Researcher: The target is a bacterial DeoR family transcriptional regulator: MVTNDFEITQLLIDASQCGVIHTGGTLCRENRSCVGESAARTLRHLAIDTAFISASGWDSRGIFTPDENKVTVKETVSQVSARSILLCDSSKYNQVATFMALPLTRFTTIITDRHLSDAAASHIARHACEVLRAG

The starting minibinder is: KFIAFDDENDKKIKKAAMVGILEALKEGGSDPDEDIKLMKEAIKAMLANDKDLDELIEKLKKKL

The predicted pose of the binder on its target:
Amino acid sequence: MVTNDFEITQLLIDASQCGVIHTGGTLCRENRSCVGESAARTLRHLAIDTAFISASGWDSRGIFTPDENKVTVKETVSQVSARSILLCDSSKYNQVATFMALPLTRFTTIITDRHLSDAAASHIARHACEVLRAG
Amino acid sequence: KFIAFDDENDKKIKKAAMVGILEALKEGGSDPDEDIKLMKEAIKAMLANDKDLDELIEKLKKKL
């Protein structure tokens, strides 16, 4: 398994014997993760089957972040992964920020919740990717 | 398999992902379509019981 997150790394150490690669990179202390070009360089040497990607905000166009260093990591993960899955809740829907990290067309699946409107879910399903609403 | 969480203010999604990872490890973690189902169920569990994900994580760790 590959991650940029220290809490997920700790979980995998404690609960598994699978191989773990941490990307390294510039520390995002609040998120307990690494971002930036160094993390992206590590990812470019990897082949990934399925990526689970989170977002600070999203809409029908894509996912957004105020942090350019997160754009680089998310773009690179998407480029080296056969499938990209968006994990996001509907409370972040229509929350945009300065940088669009990825268009929704880069995901094969979005996992969100039942509070996403039927209209939004149907629009995304027609024009971008499968939407799974949990709950 | 890669897991990245860059959501500065949404620790619940990360904890749900941790639940989904633990369930996938329990199943042997070899089928991408099963991993997606387990992740969806983890997000459903997050919505139903938003304060107890830490307890669920610790219970799942003990079973591994």

Modeller: All structures and outcomes here come from computational predictions, not measurements.

Researcher: Methionine, arginine, phenylalanine and phenylalanine in place of the binder's Asp6, Met18, Leu25 and Ile43, respectively: good idea or bad?

Modeller: Bad; predicted binding drops sharply. Strand residue 6 trades the target's Asn4, Lys70 and Lys74 for Val77. Helical Arg18 forms a salt bridge with target Glu7 but leaves Ile8. No substitution can be blamed individually.

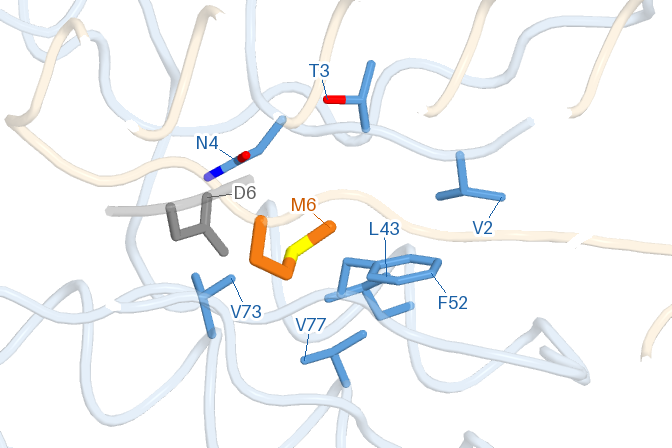
Methionine (orange) in place of Asp6 (gray), near target Phe52 and Val77 (blue). These views use one predicted model apiece and draw its polar contacts as dashes; a bond that most other predictions lack is treated as absent in the text.

Researcher: What do you predict for leucine, tyrosine, tryptophan and serine in place of Ile3, Phe5, Asp6 and Asp33?

Modeller: Complex formation is predicted to be strongly disfavoured. The binder's Tyr5 and Trp6 only graze the target, perhaps fitting poorly, and Ser33 loses the salt bridge to target Arg83.

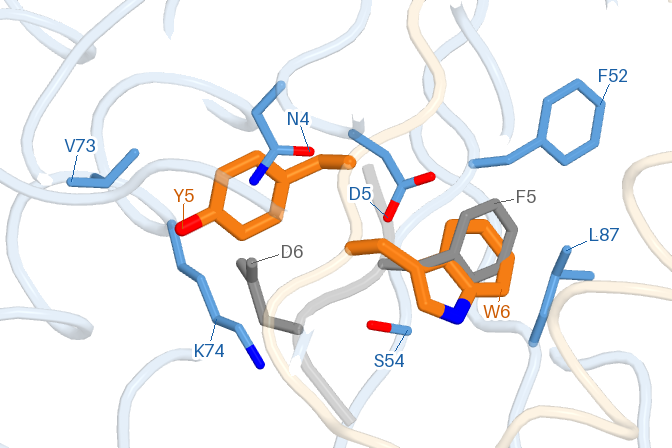
Tyrosine and tryptophan in place of Phe5 and Asp6, near target Asn4, Phe52 and Ser54.

Researcher: Does glutamine in place of Phe2 compromise recognition?

Modeller: Yes, severely in the prediction, which finds no reliable binding arrangement. This strand phenylalanine sits among the target's Val2, Leu43, Ile48, Ala51 and Val77, so the starting pose probably depends on that hydrophobic anchor.

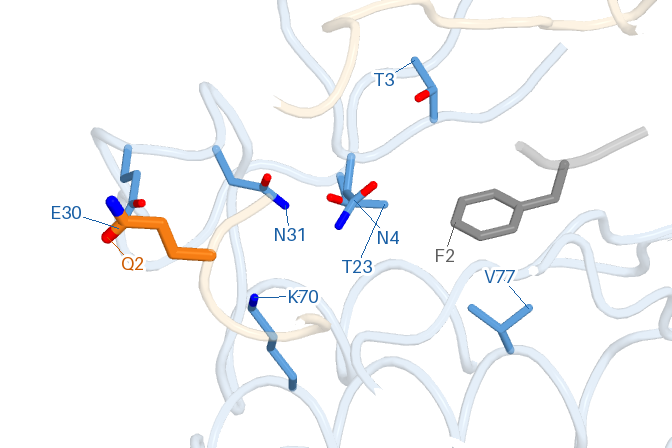
Glutamine in place of Phe2, overlaid on the earlier pose near target Thr3 and Val77.

Researcher: True or false: arginine, valine, lysine and phenylalanine in place of Phe2, Ile3, Ala4 and Leu25 would cost binding.

Modeller: True; the predicted loss is large, with no dependable pose. A charge replacing the hydrophobic anchor is one plausible cause.

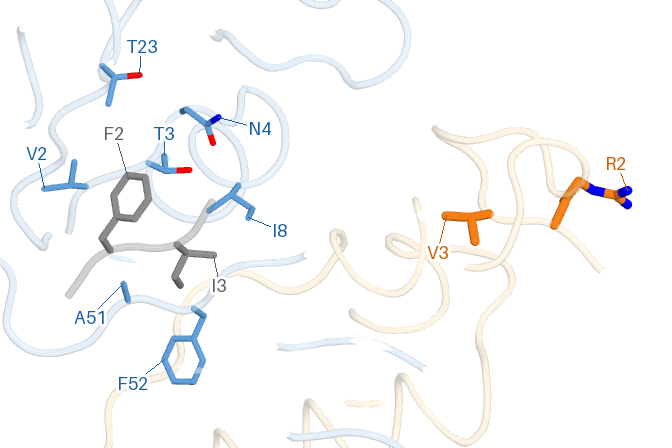
Arginine and valine in place of Phe2 and Ile3, overlaid on the earlier pose near target Val2 and Phe52.

Researcher: Are tyrosine, methionine, phenylalanine and arginine in place of Phe2, Phe5, Met39 and Lys44 a good idea?

Modeller: No, expected affinity plunges. The original residues touch the target's Val77, Ile8, Phe52 and Gly135, respectively, but the new placement is too uncertain to show what fails.

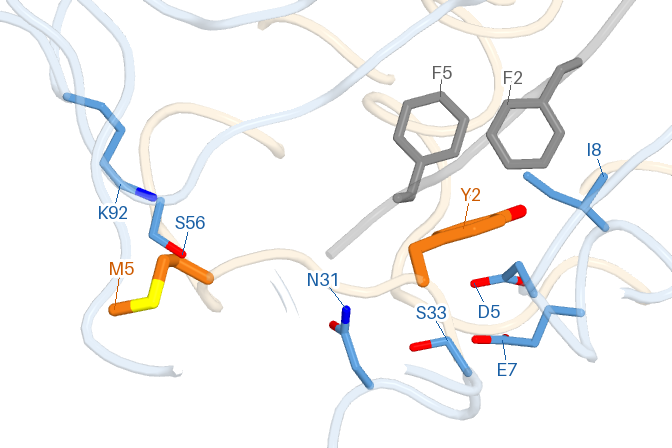
Tyrosine and methionine in place of Phe2 and Phe5, overlaid on the earlier pose near target Ile8 and Asn31.

Researcher: Predict the outcome of leucine, glutamine, valine and arginine in place of Ala4, Asp7, Ile36 and Lys44.

Modeller: The modelled complex is disfavoured. Binder Leu4 reaches target Ile8 but loses backbone pairing with Phe52. Loop residue 7 leaves the target's Ala55 and Ser56, and Val36 no longer reaches Phe52.

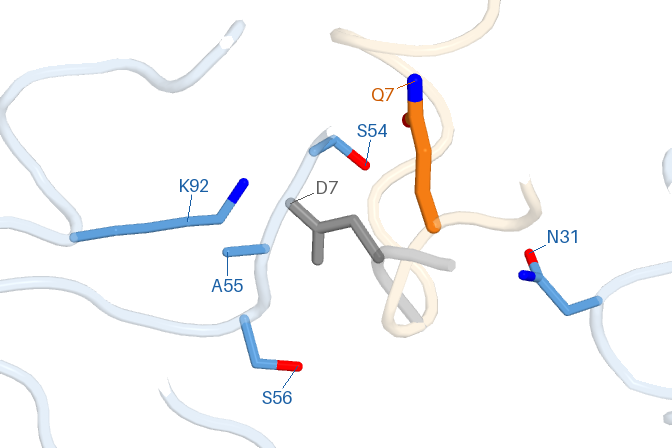
Glutamine in place of Asp7, near target Asn31 and Ser54.

Researcher: Does recognition suffer with tryptophan, leucine, glutamate and phenylalanine in place of Ala4, Phe5, Ile43 and Leu47?

Modeller: Yes, predicted recognition is compromised. Binder Trp4 takes over Phe5's contacts with the target's Ile8, Ser54 and Leu87. Glu43 puts a charge against target Ile111, which may be costly.

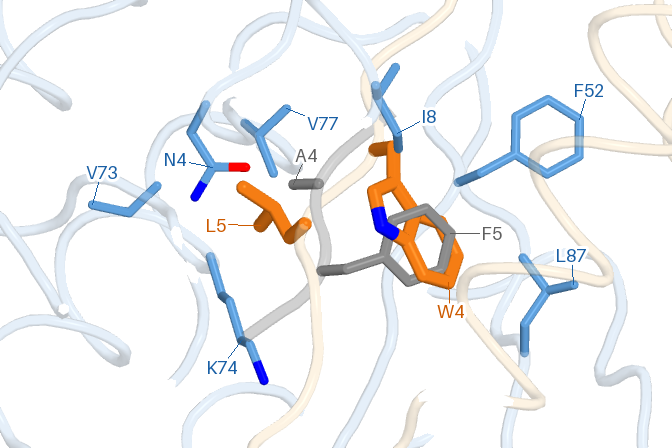
Tryptophan and leucine in place of Ala4 and Phe5, near target Ile8, Phe52 and Val73.

Researcher: True or false: lysine, alanine, glutamate and phenylalanine in place of Phe2, Asp6, Ser30 and Leu47 would weaken binding.

Modeller: True, some predicted binding is lost. Binder Lys2 pairs with the backbone of target Asp49 and Thr50 but lacks phenylalanine's hydrophobic contacts, and Ala6 leaves the target's Lys70 and Lys74.

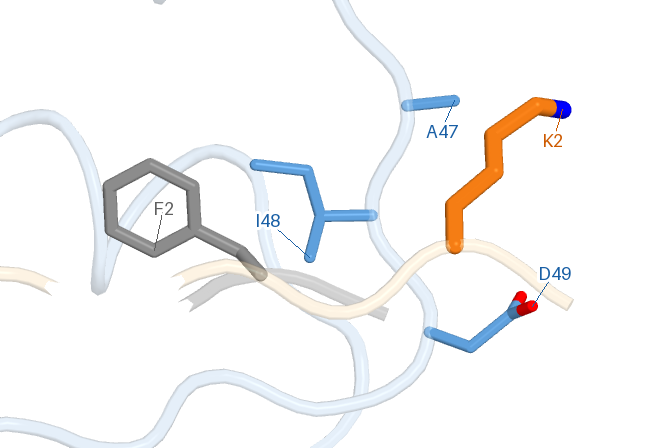
Lysine in place of Phe2, near target Ala47, Ile48 and Asp49.

Researcher: Lysine, alanine, arginine and glutamate in place of Phe2, Asp6, Leu22 and Pro32: good or bad?

Modeller: Bad; predicted binding falls steeply, with no trustworthy pose. The previous design keeps a pose with Lys2 and Ala6, so the other differences probably matter, perhaps the charge replacing Leu22 against target Leu11.

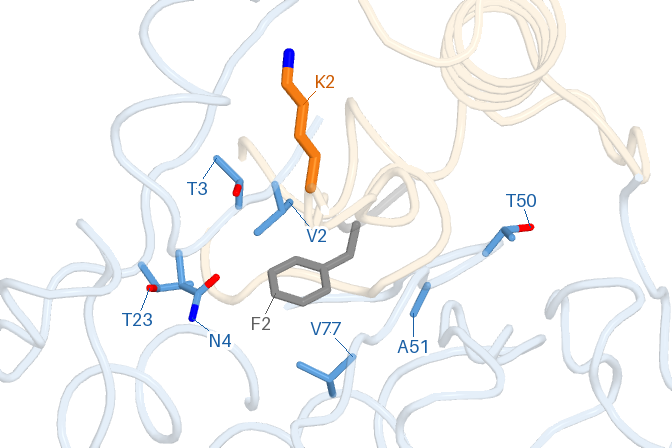
Lysine in place of Phe2, overlaid on the earlier pose near target Val2 and Val77.

Researcher: What is expected from leucine in place of Asp7?

Modeller: Complex formation is predicted to be favoured, and this becomes the working design. Aspartate lies along the target's Ser54, Ala55 and Ser56, whereas leucine meets Ile8, plausibly a better, hydrophobic match. The pose also shifts: binder Phe2 now pairs with the backbone of target Asp49, Ala4 sits against Val2, Ile48 and Ala51, and Glu8 forms salt bridges with Lys70 and Lys74.

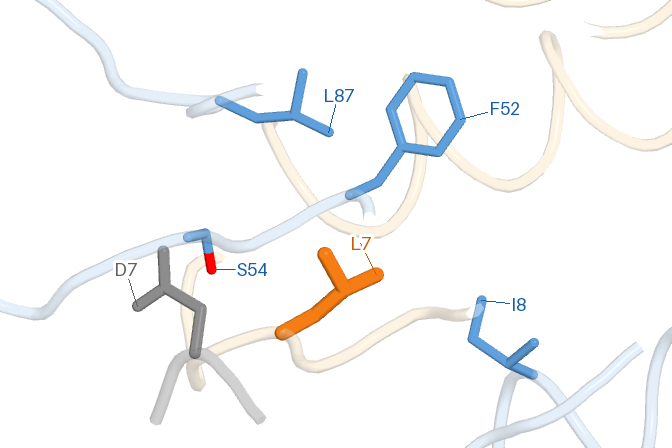
Leucine in place of Asp7, near target Ile8, Phe52 and Leu87.

Researcher: Do aspartate, asparagine, leucine and glutamine in place of Glu8, Asp10, Ile13 and Ile21 compromise recognition?

Modeller: Yes, greatly, by prediction. Binder Asp8 keeps the salt bridges, but Asn10 loses one with target Lys92. Leu13 leaves the target's Cys88, and Gln21 leaves Ile8 and Leu11, suggesting poorer packing by this helix.

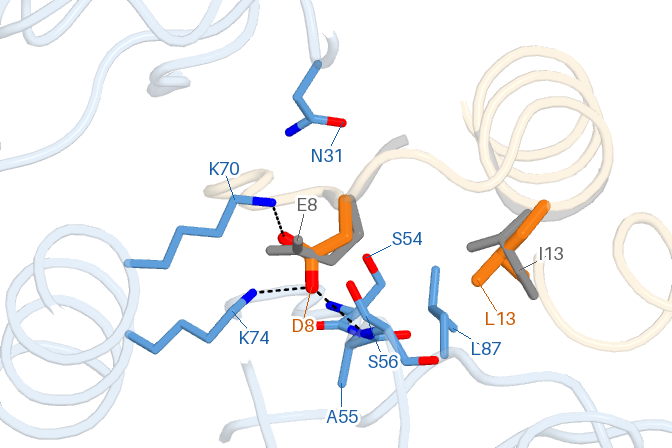
Aspartate and leucine in place of Glu8 and Ile13, near target Lys70, Lys74 and Leu87.

Researcher: True or false: glycine, tyrosine, phenylalanine and valine in place of Phe5, Glu8, Leu25 and Leu64 would cost binding.

Modeller: True, and the computed cost is heavy. The pose shifts, binder Gly5 has no ring to lay against target Phe52, and Tyr8 abandons the target's Lys70 and Lys74 for Glu30 and Asn31.

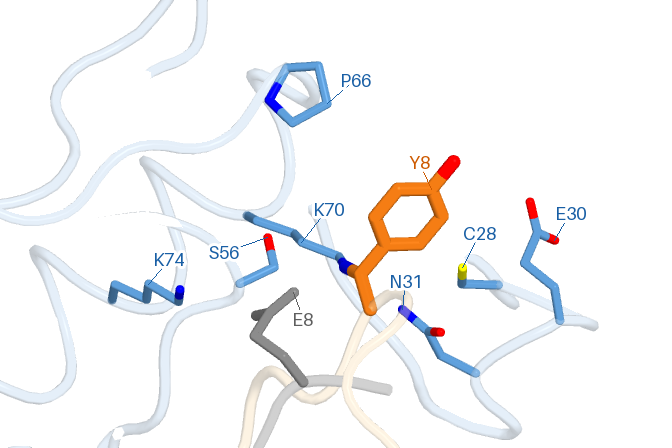
Tyrosine in place of Glu8, near target Glu30, Asn31 and Lys70.

Researcher: Is glutamine in place of Leu47 a good idea?

Modeller: No, predicted affinity drops. This helical leucine rests on the target's Ile111 and Thr112, while glutamine only brushes Asp113, Arg114 and His115. The site apparently prefers a nonpolar side chain.

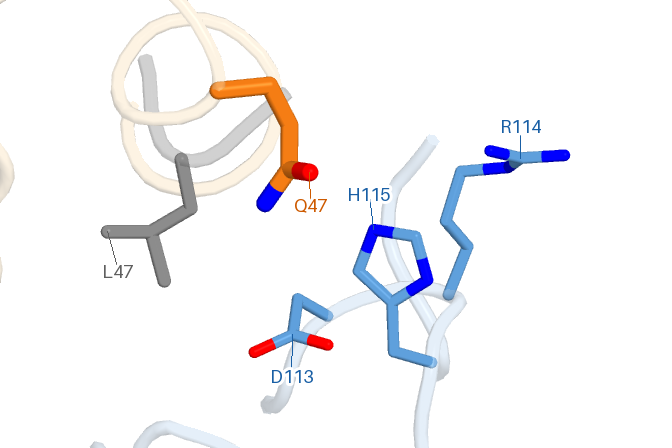
Glutamine in place of Leu47, near target Asp113, Arg114 and His115.

Researcher: Predict the effect of valine, phenylalanine, glutamate and phenylalanine in place of Lys1, Leu7, Asp33 and Leu64.

Modeller: Complex formation is predicted to be disfavoured. Binder Phe7 still touches target Ile8, and both termini gain packing. However, Phe2 loses its pairing with target Asp49 and Ala4 leaves Ile48, so the strand may sit less well.

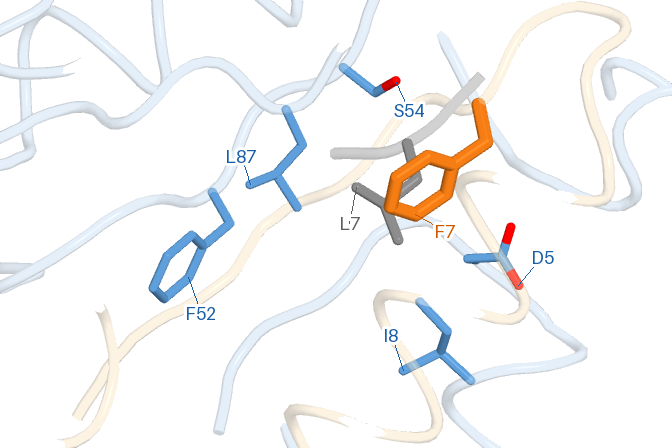
Phenylalanine in place of Leu7, near target Ile8 and Ser54.

Researcher: Does glutamine in place of Ile13 harm recognition?

Modeller: Yes, predicted recognition suffers badly. Glutamine hydrogen-bonds to the target backbone at Ala55 and Asp89 but loses isoleucine's contact with Leu87. The new bonds seemingly cannot repay the lost hydrophobic packing.

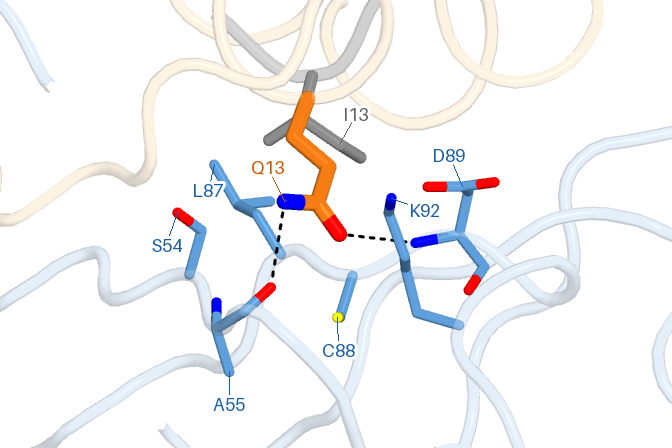
Glutamine in place of Ile13, near target Ala55, Leu87 and Asp89.

Researcher: True or false: glutamine, isoleucine, glutamine and valine in place of Phe2, Asp6, Asp35 and Leu64 would cost binding.

Modeller: False; it gains predicted binding and becomes the working design, retaining Leu7. Binder Ile6 keeps its backbone pairing and adds packing on the target's Val73 and Val77. Gln2 hydrogen-bonds to the backbone of target Met1, while Gln35 and Val64 make little or no contact. Glutamine at 2 may be tolerable now because the shifted strand has moved it out of the original pocket, though no substitution can claim the gain alone.

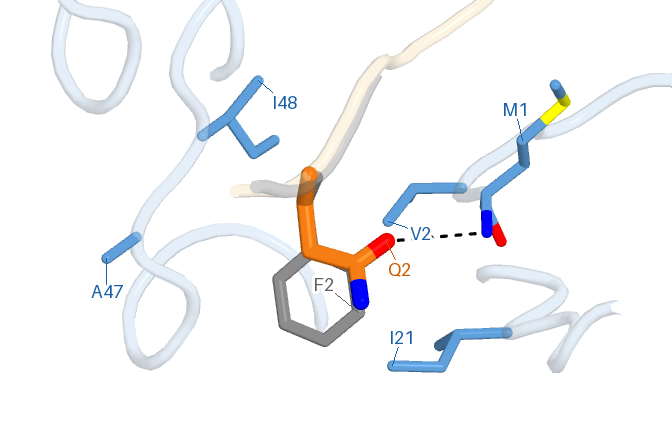
Glutamine in place of Phe2, near target Met1, Val2 and Ile48.

Researcher: Tyrosine in place of Ala4: good idea or bad?

Modeller: Bad; predicted binding drops sharply. Tyrosine keeps the backbone pairing and reaches further, to the target's Leu43 and Val77, so its contacts do not readily explain the loss. Crowding is possible, since binder Ile6 loses Val77.

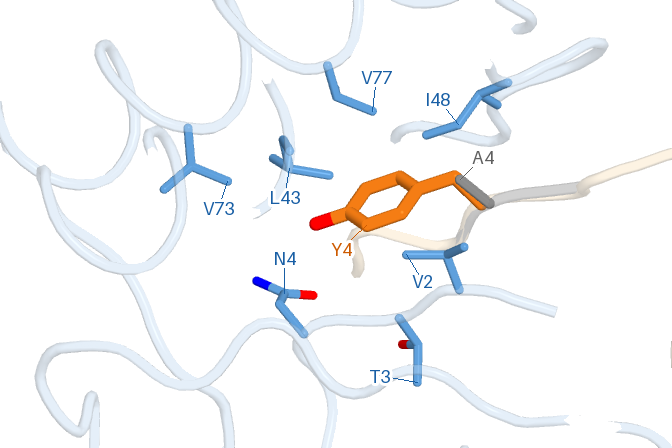
Tyrosine in place of Ala4, near target Leu43, Ile48 and Val77.

Researcher: Which design is best, and what does this target want?

Modeller: The best carries Gln2, Ile6, Leu7, Gln35 and Val64, with a confidently modelled interface and far better predicted binding than the start: KQIAFILENDKKIKKAAMVGILEALKEGGSDPDEQIKLMKEAIKAMLANDKDLDELIEKLKKKV

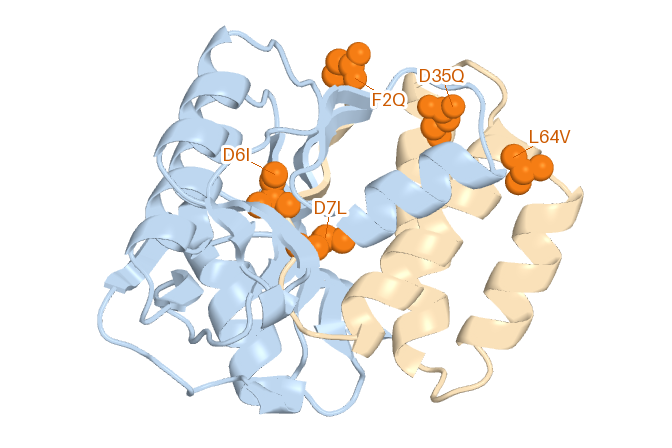
The final complex, target pale blue and binder pale orange, with changed side chains as orange spheres.

The predictions favour a binder strand paired with the target's backbone at Val2 and along Asp49 to Ser54. In this pose, binder position 4 suits small alanine, 6 accommodates isoleucine against target Val73 and Val77, and 7 prefers leucine against Ile8. An acidic residue at 8 complements target Lys70 and Lys74. The binder's helices need nonpolar side chains at 13, against target Leu87, and at 47, against Ile111.

The predictions argue against glutamine at 13 or 47, tyrosine at 4, and removing Phe2 while it still anchors the strand. Extra contacts alone do not ensure better predicted binding.